Engineer: The target is a DUF6894 domain-containing protein from Rhizobium, possibly a single domain of it: MSKFYFKTNDNDGTWPGDSSFEFPTLMTAIEQAKKVLAEMAMDGIPDGNGRELSVEVENNDHQAVVVVSLVLNVEYMAPS

The starting binder is a nanobody: EVQLVESGGGLVQAGGSLRLSCVASGIILRYGLKAWYRQPPGNERDWVATIRKRTINYADSVKGRFTVSRDNAKNTLYLQMNSLEPEDTATYYCWDKMNDIWGQGTLVTVSS

A model of the two together, with the target as the first chain:
């Protein structure tokens, strides 16, 4: 088991990961970070074109090792 | 490990109040849909309340008497129960939709 921290960035701001989460591997921590990101999106998609939601996975030394993110892009297609 | 732990249940007289807590591990309670359910003795688990962000919905039977709140810094969900009635006697559970996990429950007994 290794300790990780999740720092999140949503439409309301950036929130530090105050509590550590324990996972057997970084890969399992990433899978949980993806679930958190999905919950963030269900609460509210990015509120502007090119804006993002993100979860930063930090190791026990508070160093960022992975970022998972969602970006909303709207592309208008013109008749050609 | 992903876990929810309820506490705060006990014996209370009708008209009394209790505050239940649900402490989360491996889940960030700030995000997604969380809920309180209750299971009266010998009956099915009934929905009590749902919270997502700032939107809270209550079952008709508890509306006006029960209040859900959340402390994101403590990663804890609360259920404040006022004006308790014997019909509120049940084991109370918190639930996280994304991971589909339940706590072990905390028993509330309301005596007349």
């Amino acid at each position: 088991m290794s300790k990780f921290y999740f720092k999140t960035n949503d439409n309301d701001g950036t929130w530090p990961g105050d509590s550590s989460f324990e996972f057997p591997t970084l890969m399992t921590a990433i899978e949980q970070a993806k679930k958190v990101l999905a919950e963030m999106a269900m609460d509210g998609i990015p509120d502007g074109n090119g804006r993002e939601l993100s979860v930063e996975v930090e190791n026990n030394d508070h160093q960022a090792v992975v970022v998972v993110s969602l970006v909303l892009n709207v592309e208008y297609m013109a008749p050609s | 490990e992903v876990q929810l732990v309820e506490s705060g249940g006990g014996l209370v007289q009708a008209g009394g109040s209790l505050r239940l807590s649900c402490v989360a591990s491996g889940i960030i309670l700030r995000y997604g849909l969380k809920a309180w359910y209750r299971q009266p003795p010998g009956n099915e688990r009934d929905w009590v309340a749902t919270i997502r962000k700032r939107t809270i919905n209550y079952a008709d039977s508890v509306k006006g008497r029960f209040t859900v709140s959340r402390d994101n810094a403590k990663n804890t969900l609360y259920l404040q129960m006022n004006s308790l009635e014997p019909e509120d006697t049940a084991t109370y559970y918190c639930w996280d939709k994304m991971n589909d996990i339940w706590g072990q429950g905390t028993l509330v007994t309301v005596s007349s």

Where do they meet?

Analyst: On a helical face of the target and its neighbouring strands. With each chain numbered sequentially, the binder's CDR1 lies across target Phe21, Trp15 and Val36, CDR2 reaches target Asp12 and Asp43, and CDR3 rests on target Lys35 and Glu39. All structures and outcomes here are computed, with no experiment behind them.

Engineer: The first trial is Lys53Tyr, in CDR2, where the lysine forms a salt bridge with target Asp12. Would you expect a looser hold?

Analyst: Yes, it is predicted to loosen. The tyrosine hydrogen-bonds to target Asp12 and contacts Asp43, but probably cannot repay the lost charge pair and backbone bonds to target Glu22 and Gln32. The starting design remains the template, meaning the best so far.

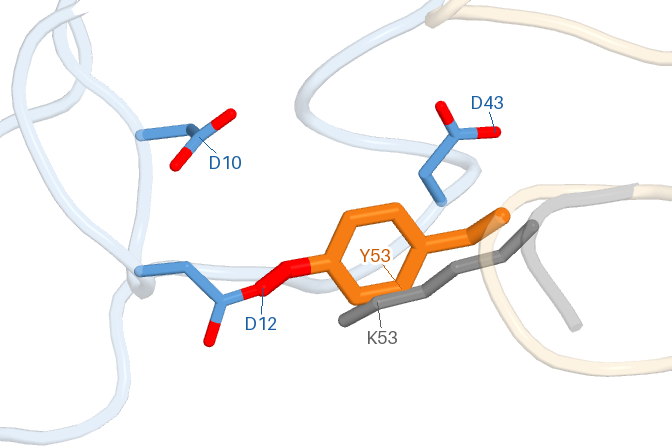
Lys53Tyr beside target Asp10, Asp12 and Asp43, with the old side chain gray, the new orange and target residues blue. In every panel, a dashed line is a polar contact in that particular model; some don't hold up in repeat predictions, and the text doesn't count them.

Engineer: In CDR1, Gly26 bonds through its backbone to target Gln32, and Arg30 lies against target Trp15. Could Gly26His with Arg30Ser weaken the interaction?

Analyst: Yes, it likely weakens it greatly. The histidine meets target Glu22 instead, and the serine finds no steady partner. Losing either original contact could be responsible.

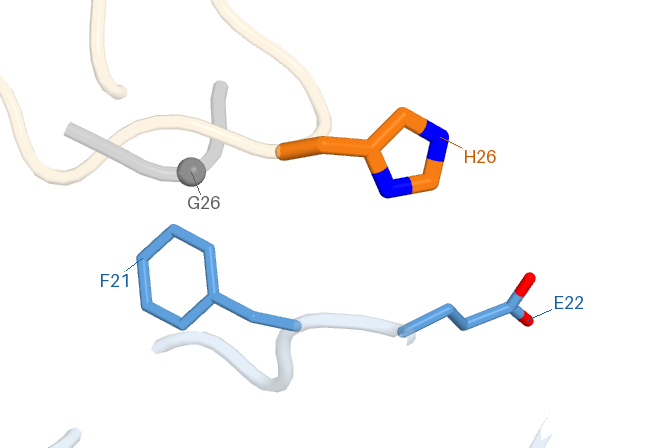
Gly26His beside target Phe21 and Glu22.

Engineer: Arg52 in CDR2 forms a salt bridge with target Asp43. True or false: Arg52Leu changes binding very little.

Analyst: False; predicted binding improves, and this becomes the template. The leucine only grazes target Asp43, and binder Lys53 loses its salt bridge, but binder Val2 and Asn99 now reach target Gln32. The gain may come from those distant contacts.

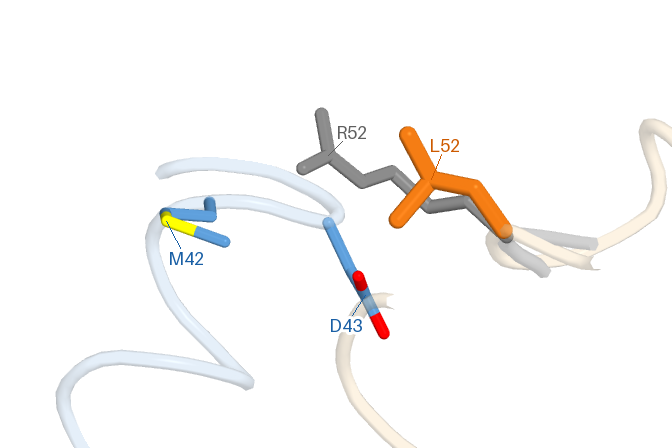
Arg52Leu beside target Met42 and Asp43.

Engineer: Nearby Arg54 has no steady target contact. Would you expect Arg54Asp to loosen the hold?

Analyst: No, the modelled hold is about the same, so the template stays. Binder Leu52 picks up target Met42, while the aspartate has no partner either, probably why the charge reversal is tolerated.

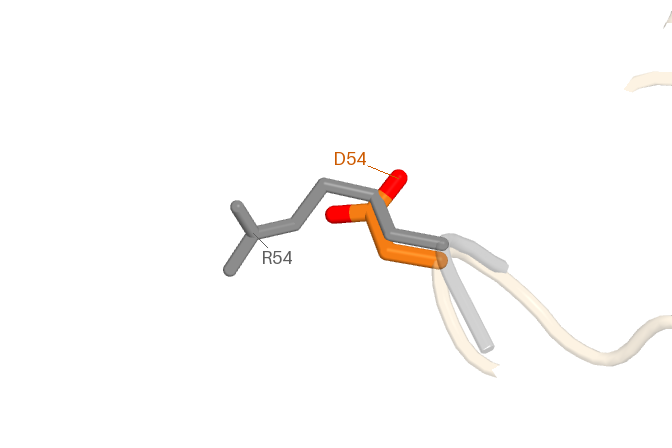
Arg54Asp, with no target residue close enough to draw.

Engineer: Gly26Val and Tyr31Ala come together in CDR1. The glycine bonds to target Gln32, while the tyrosine hydrogen-bonds to target Thr8 and Asp10 and nestles against Val36, Glu39 and Met40. Could these edits weaken the interaction?

Analyst: Yes, the prediction is far weaker, with no reliable bound arrangement. Removing the large ring and its hydroxyl is a plausible cause, though the valine may contribute.

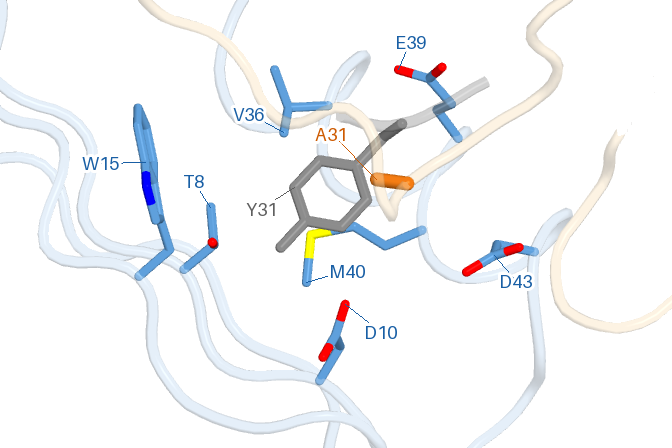
Tyr31Ala among target Thr8, Asp10, Val36, Glu39 and Met40.

Engineer: Gly26Trp, Arg30His and Met98Ala replace the partners of target Gln32 and Trp15, plus a CDR3 methionine lying on target Lys35 and Glu39. True or false: binding changes very little.

Analyst: False; computed binding deteriorates sharply. The binder cannot be placed with confidence, so no contacts reveal which edit matters.

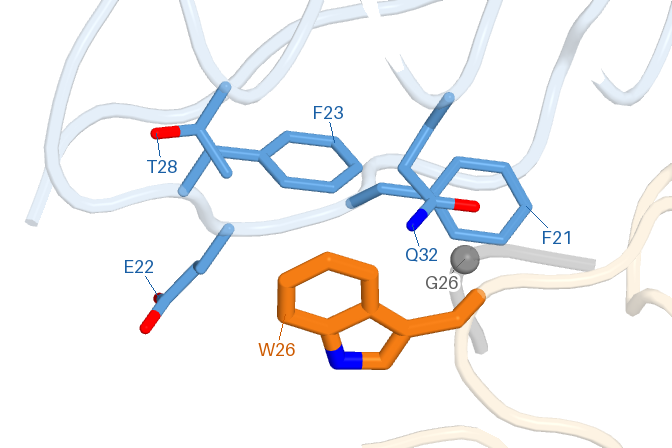
Gly26Trp near target Phe21, Glu22, Phe23 and Gln32.

Engineer: In CDR1, Leu29 has no steady contact and Leu33 just brushes target Glu39. Would you expect Leu29Ile with Leu33Ile to loosen the hold?

Analyst: No, it is predicted to tighten, and both edits join the template. Binder Ile33 now rests against target Met42, while Ile29 still has no partner. That hydrophobic contact may help, or branching nearer the backbone may steady the loop.

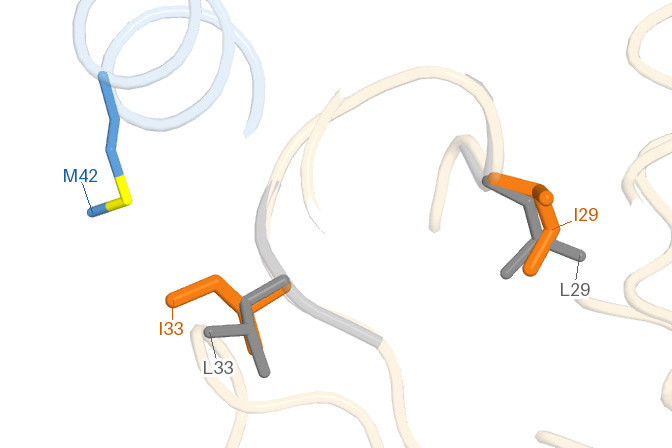
Leu33Ile and Leu29Ile with target Met42.

Engineer: Binder Lys34 pairs with target Glu39, Leu52 grazes target Asp43, and Met98 covers target Lys35 and Glu39. Could Lys34Arg, Leu52Arg and Met98Phe weaken the interaction?

Analyst: Yes, the predicted loss is large. The arginines form salt bridges with target Glu39 and Asp43, and the phenylalanine adds target Ala38 and Met42. However, binder Val2 and Asn99 leave target Gln32, and binder Ile33 leaves target Met42. The added bulk may shift how the binder sits.

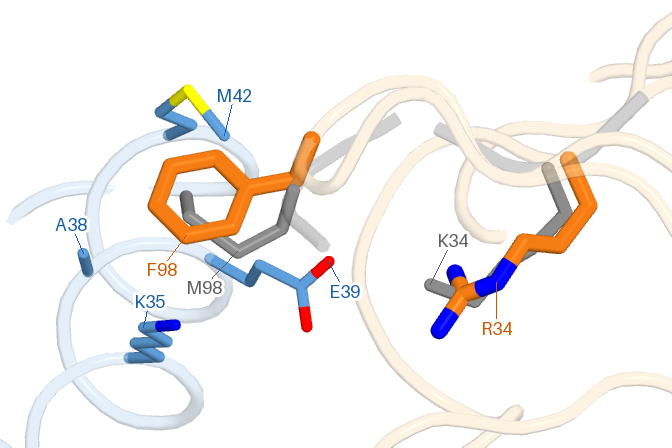
Met98Phe and Lys34Arg beside target Lys35, Ala38, Glu39 and Met42.

Engineer: Tyr31Asp alone replaces the ring that reaches target Thr8, Asp10 and the helix. True or false: binding changes very little.

Analyst: False; predicted binding falls steeply, leaving no dependable placement. Aspartate probably cannot fill the ring's space, and it brings negative charge near target Asp10 and Glu39.

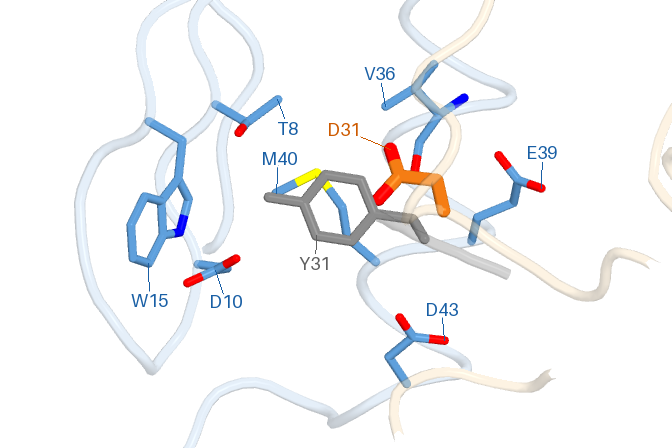
Tyr31Asp laid onto the template's pose, near target Thr8, Asp10, Val36 and Glu39.

Engineer: Ile27Thr alters a CDR1 residue that skims target Phe21 and Gln32, and Tyr31Asn replaces that same tyrosine. Would you expect the pair to loosen the hold?

Analyst: Yes, the modelled hold is far looser, and the binder's position is uncertain. Asparagine is neutral, which suggests the missing ring matters beyond charge, although the threonine's share is unknown.

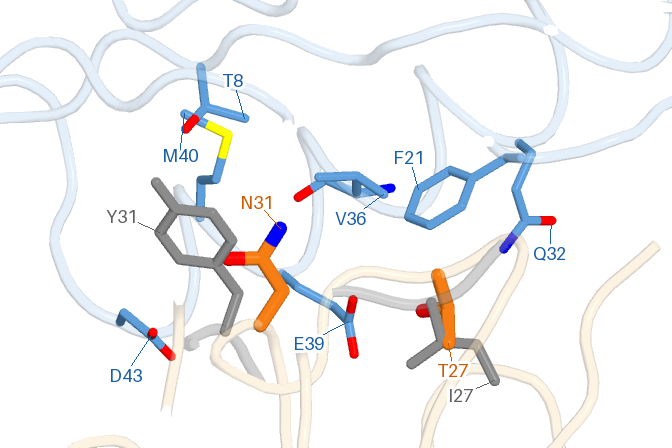
Tyr31Asn and Ile27Thr laid onto the template's pose, near target Thr8, Phe21, Gln32 and Val36.

Engineer: Gly26Pro, Arg30Lys and Lys34Glu change the partners of target Gln32, Trp15 and Glu39, respectively. Could they weaken the interaction?

Analyst: Yes, it is expected to weaken severely, and no convincing complex emerges. Glutamate may repel target Glu39 and proline may distort the loop, but their effects cannot be separated.

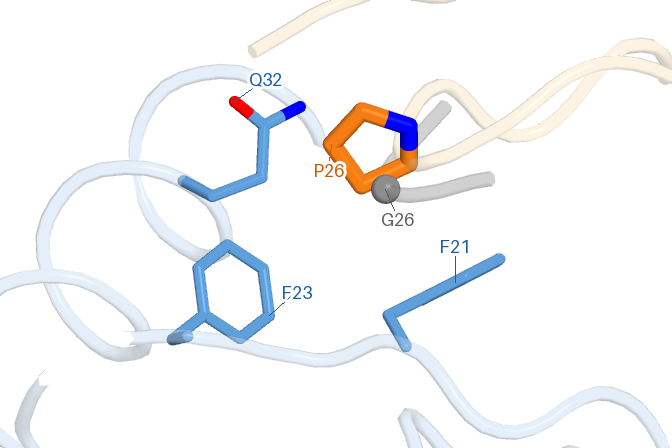
Gly26Pro near target Phe21, Phe23 and Gln32.

Engineer: Ile28 in CDR1 contacts target Phe6, Phe21 and Val36. Binder Leu52 grazes target Asp43, and binder Arg54 has no partner. True or false: Ile28Leu, Leu52Arg and Arg54Asp together change binding very little.

Analyst: False; computed binding improves, giving a new template. Binder Leu28 keeps only target Phe21, and binder Ile33 loses target Met42. The restored arginine pairs with target Asp43 and bonds to the Met42 backbone. That may help, but removing this arginine earlier also improves the prediction, so its value seems to depend on its surroundings.

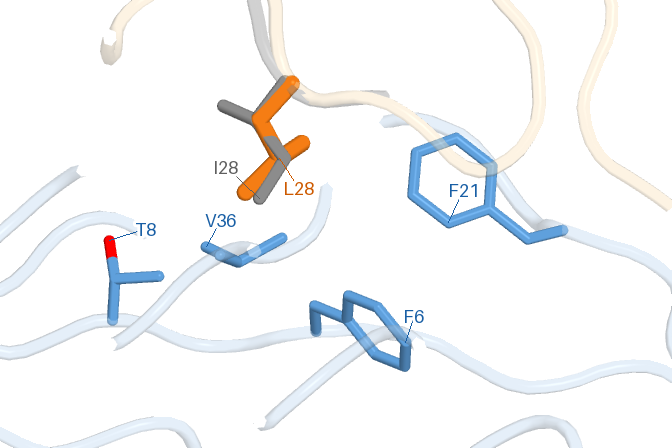
Ile28Leu among target Phe6, Thr8, Phe21 and Val36.

Engineer: Binder Arg30 leans on target Trp15, Ile33 brushes target Glu39, and Asn99 in CDR3 hydrogen-bonds to target Gln32 and Lys35. Would you expect Arg30Met, Ile33Val and Asn99Lys to loosen the hold?

Analyst: Yes, the predicted hold is much looser, without a trustworthy placement. Repulsion between the new lysine and target Lys35 is one possible cause.

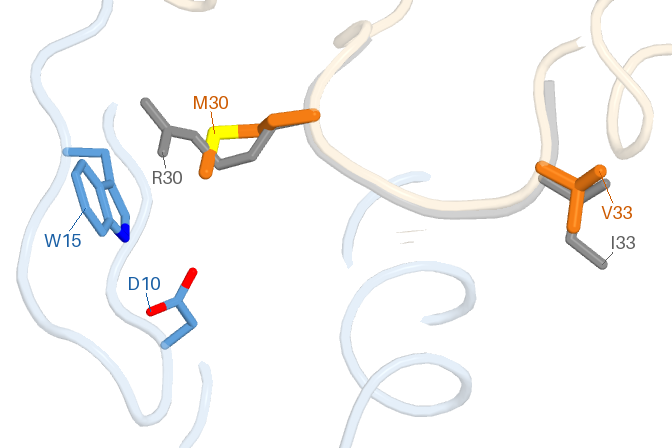
Arg30Met and Ile33Val with target Asp10 and Trp15.

Engineer: Gly32 in CDR1 bonds through its backbone to target Asp43. Could Gly32Asp, with Asn99Leu replacing that same hydrogen-bonding asparagine, weaken the interaction?

Analyst: Yes, it likely weakens it. The aspartate keeps the backbone bond and touches target Met42, but sits near the like charges of Glu39 and Asp43. The leucine contacts target Lys35 without the hydrogen bonds, and binder Tyr31 loses target Val36. Either edit could be costly.

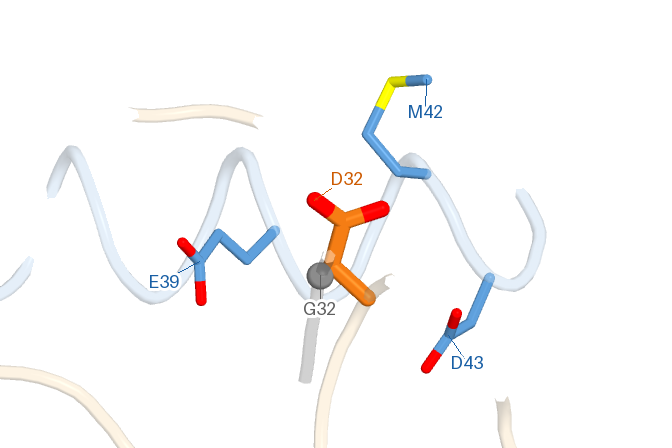
Gly32Asp beside target Glu39, Met42 and Asp43.

Engineer: Met98Arg and Asn99Glu replace the CDR3 pair touching target Gln32, Lys35 and Glu39. True or false: binding changes very little.

Analyst: False; modelled binding deteriorates greatly, even though the arginine forms a salt bridge with target Glu39 and the glutamate with target Lys35. Binder Val2 loses target Gln32, but the contacts do not readily explain so large a drop.

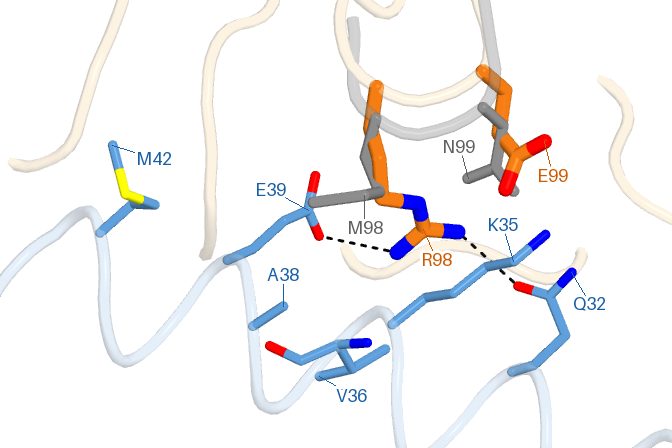
Met98Arg and Asn99Glu along target Gln32, Lys35, Ala38 and Glu39.

Engineer: Binder Leu28 rests on target Phe21. Would you expect Leu28Asn to loosen the hold?

Analyst: Yes, it is predicted to loosen. The asparagine touches target Val36 instead, and binder Glu1 loses its backbone bond to target Glu22. A polar amide probably suits this greasy patch less than leucine or isoleucine does.

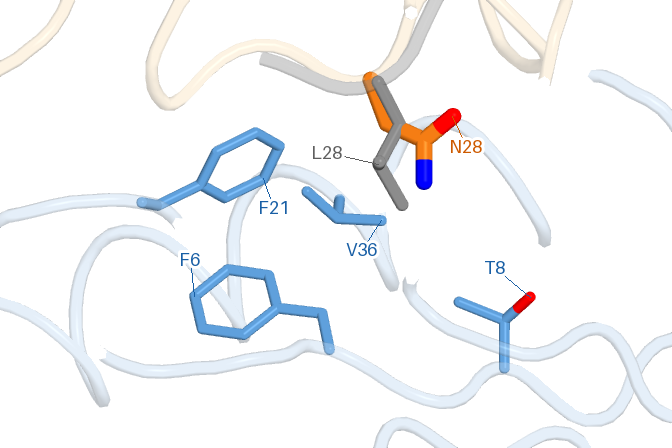
Leu28Asn among target Phe6, Thr8, Phe21 and Val36.

Engineer: Binder Lys53 now bonds to the backbone of target Asp43. Could Lys53Arg weaken the interaction?

Analyst: Unlikely; it should stay similar, and the template is unchanged. Arginine adds some contact with target Asp43, but keeps the same charge and bond, which probably explains the tie.

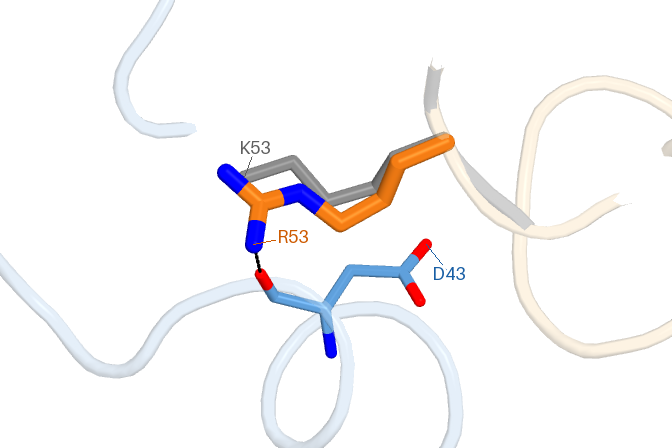
Lys53Arg beside target Asp43.

Engineer: Which design is best overall?

Analyst: The one carrying Ile28Leu, Leu29Ile, Leu33Ile and Arg54Asp, with Arg52 restored. Its interface is confidently modelled, and it is predicted to bind far better than the start: EVQLVESGGGLVQAGGSLRLSCVASGILIRYGIKAWYRQPPGNERDWVATIRKDTINYADSVKGRFTVSRDNAKNTLYLQMNSLEPEDTATYYCWDKMNDIWGQGTLVTVSS

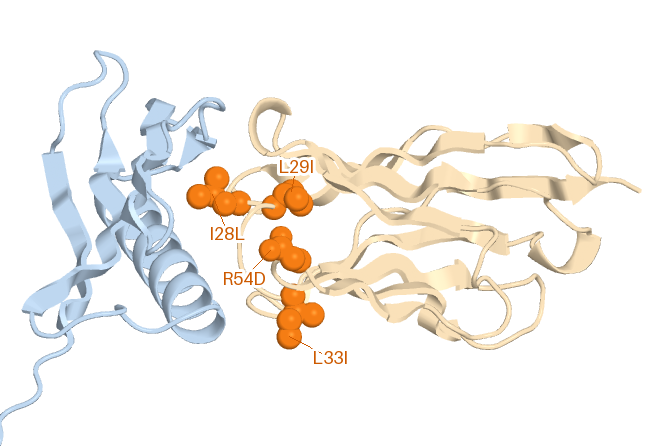
The final complex, with the target pale blue, the binder pale orange and side chains that differ from the start as orange spheres.

Engineer: What does this target want from a binder?

Analyst: The predictions favor a tyrosine at binder position 31, bonding to target Thr8 and Asp10 with its ring against the helix, and a hydrophobic side chain at 28 for target Phe21. Positive residues at binder 34 and 53 suit the acidic area around target Glu39 and Asp43, while binder 52 takes arginine or leucine depending on context. Isoleucines at 29 and 33 are favored as a pair, and 54 tolerates either charge.

They also favor keeping binder Gly26, Arg30, Met98 and Asn99, which cover target Gln32, Trp15 and Lys35, although that evidence comes only from combined edits. They disfavor small side chains at binder 31, asparagine at 28 and, less certainly, new acids at 32 or 34. Extra salt bridges do not ensure a better prediction, especially when contacts with target Gln32 are lost.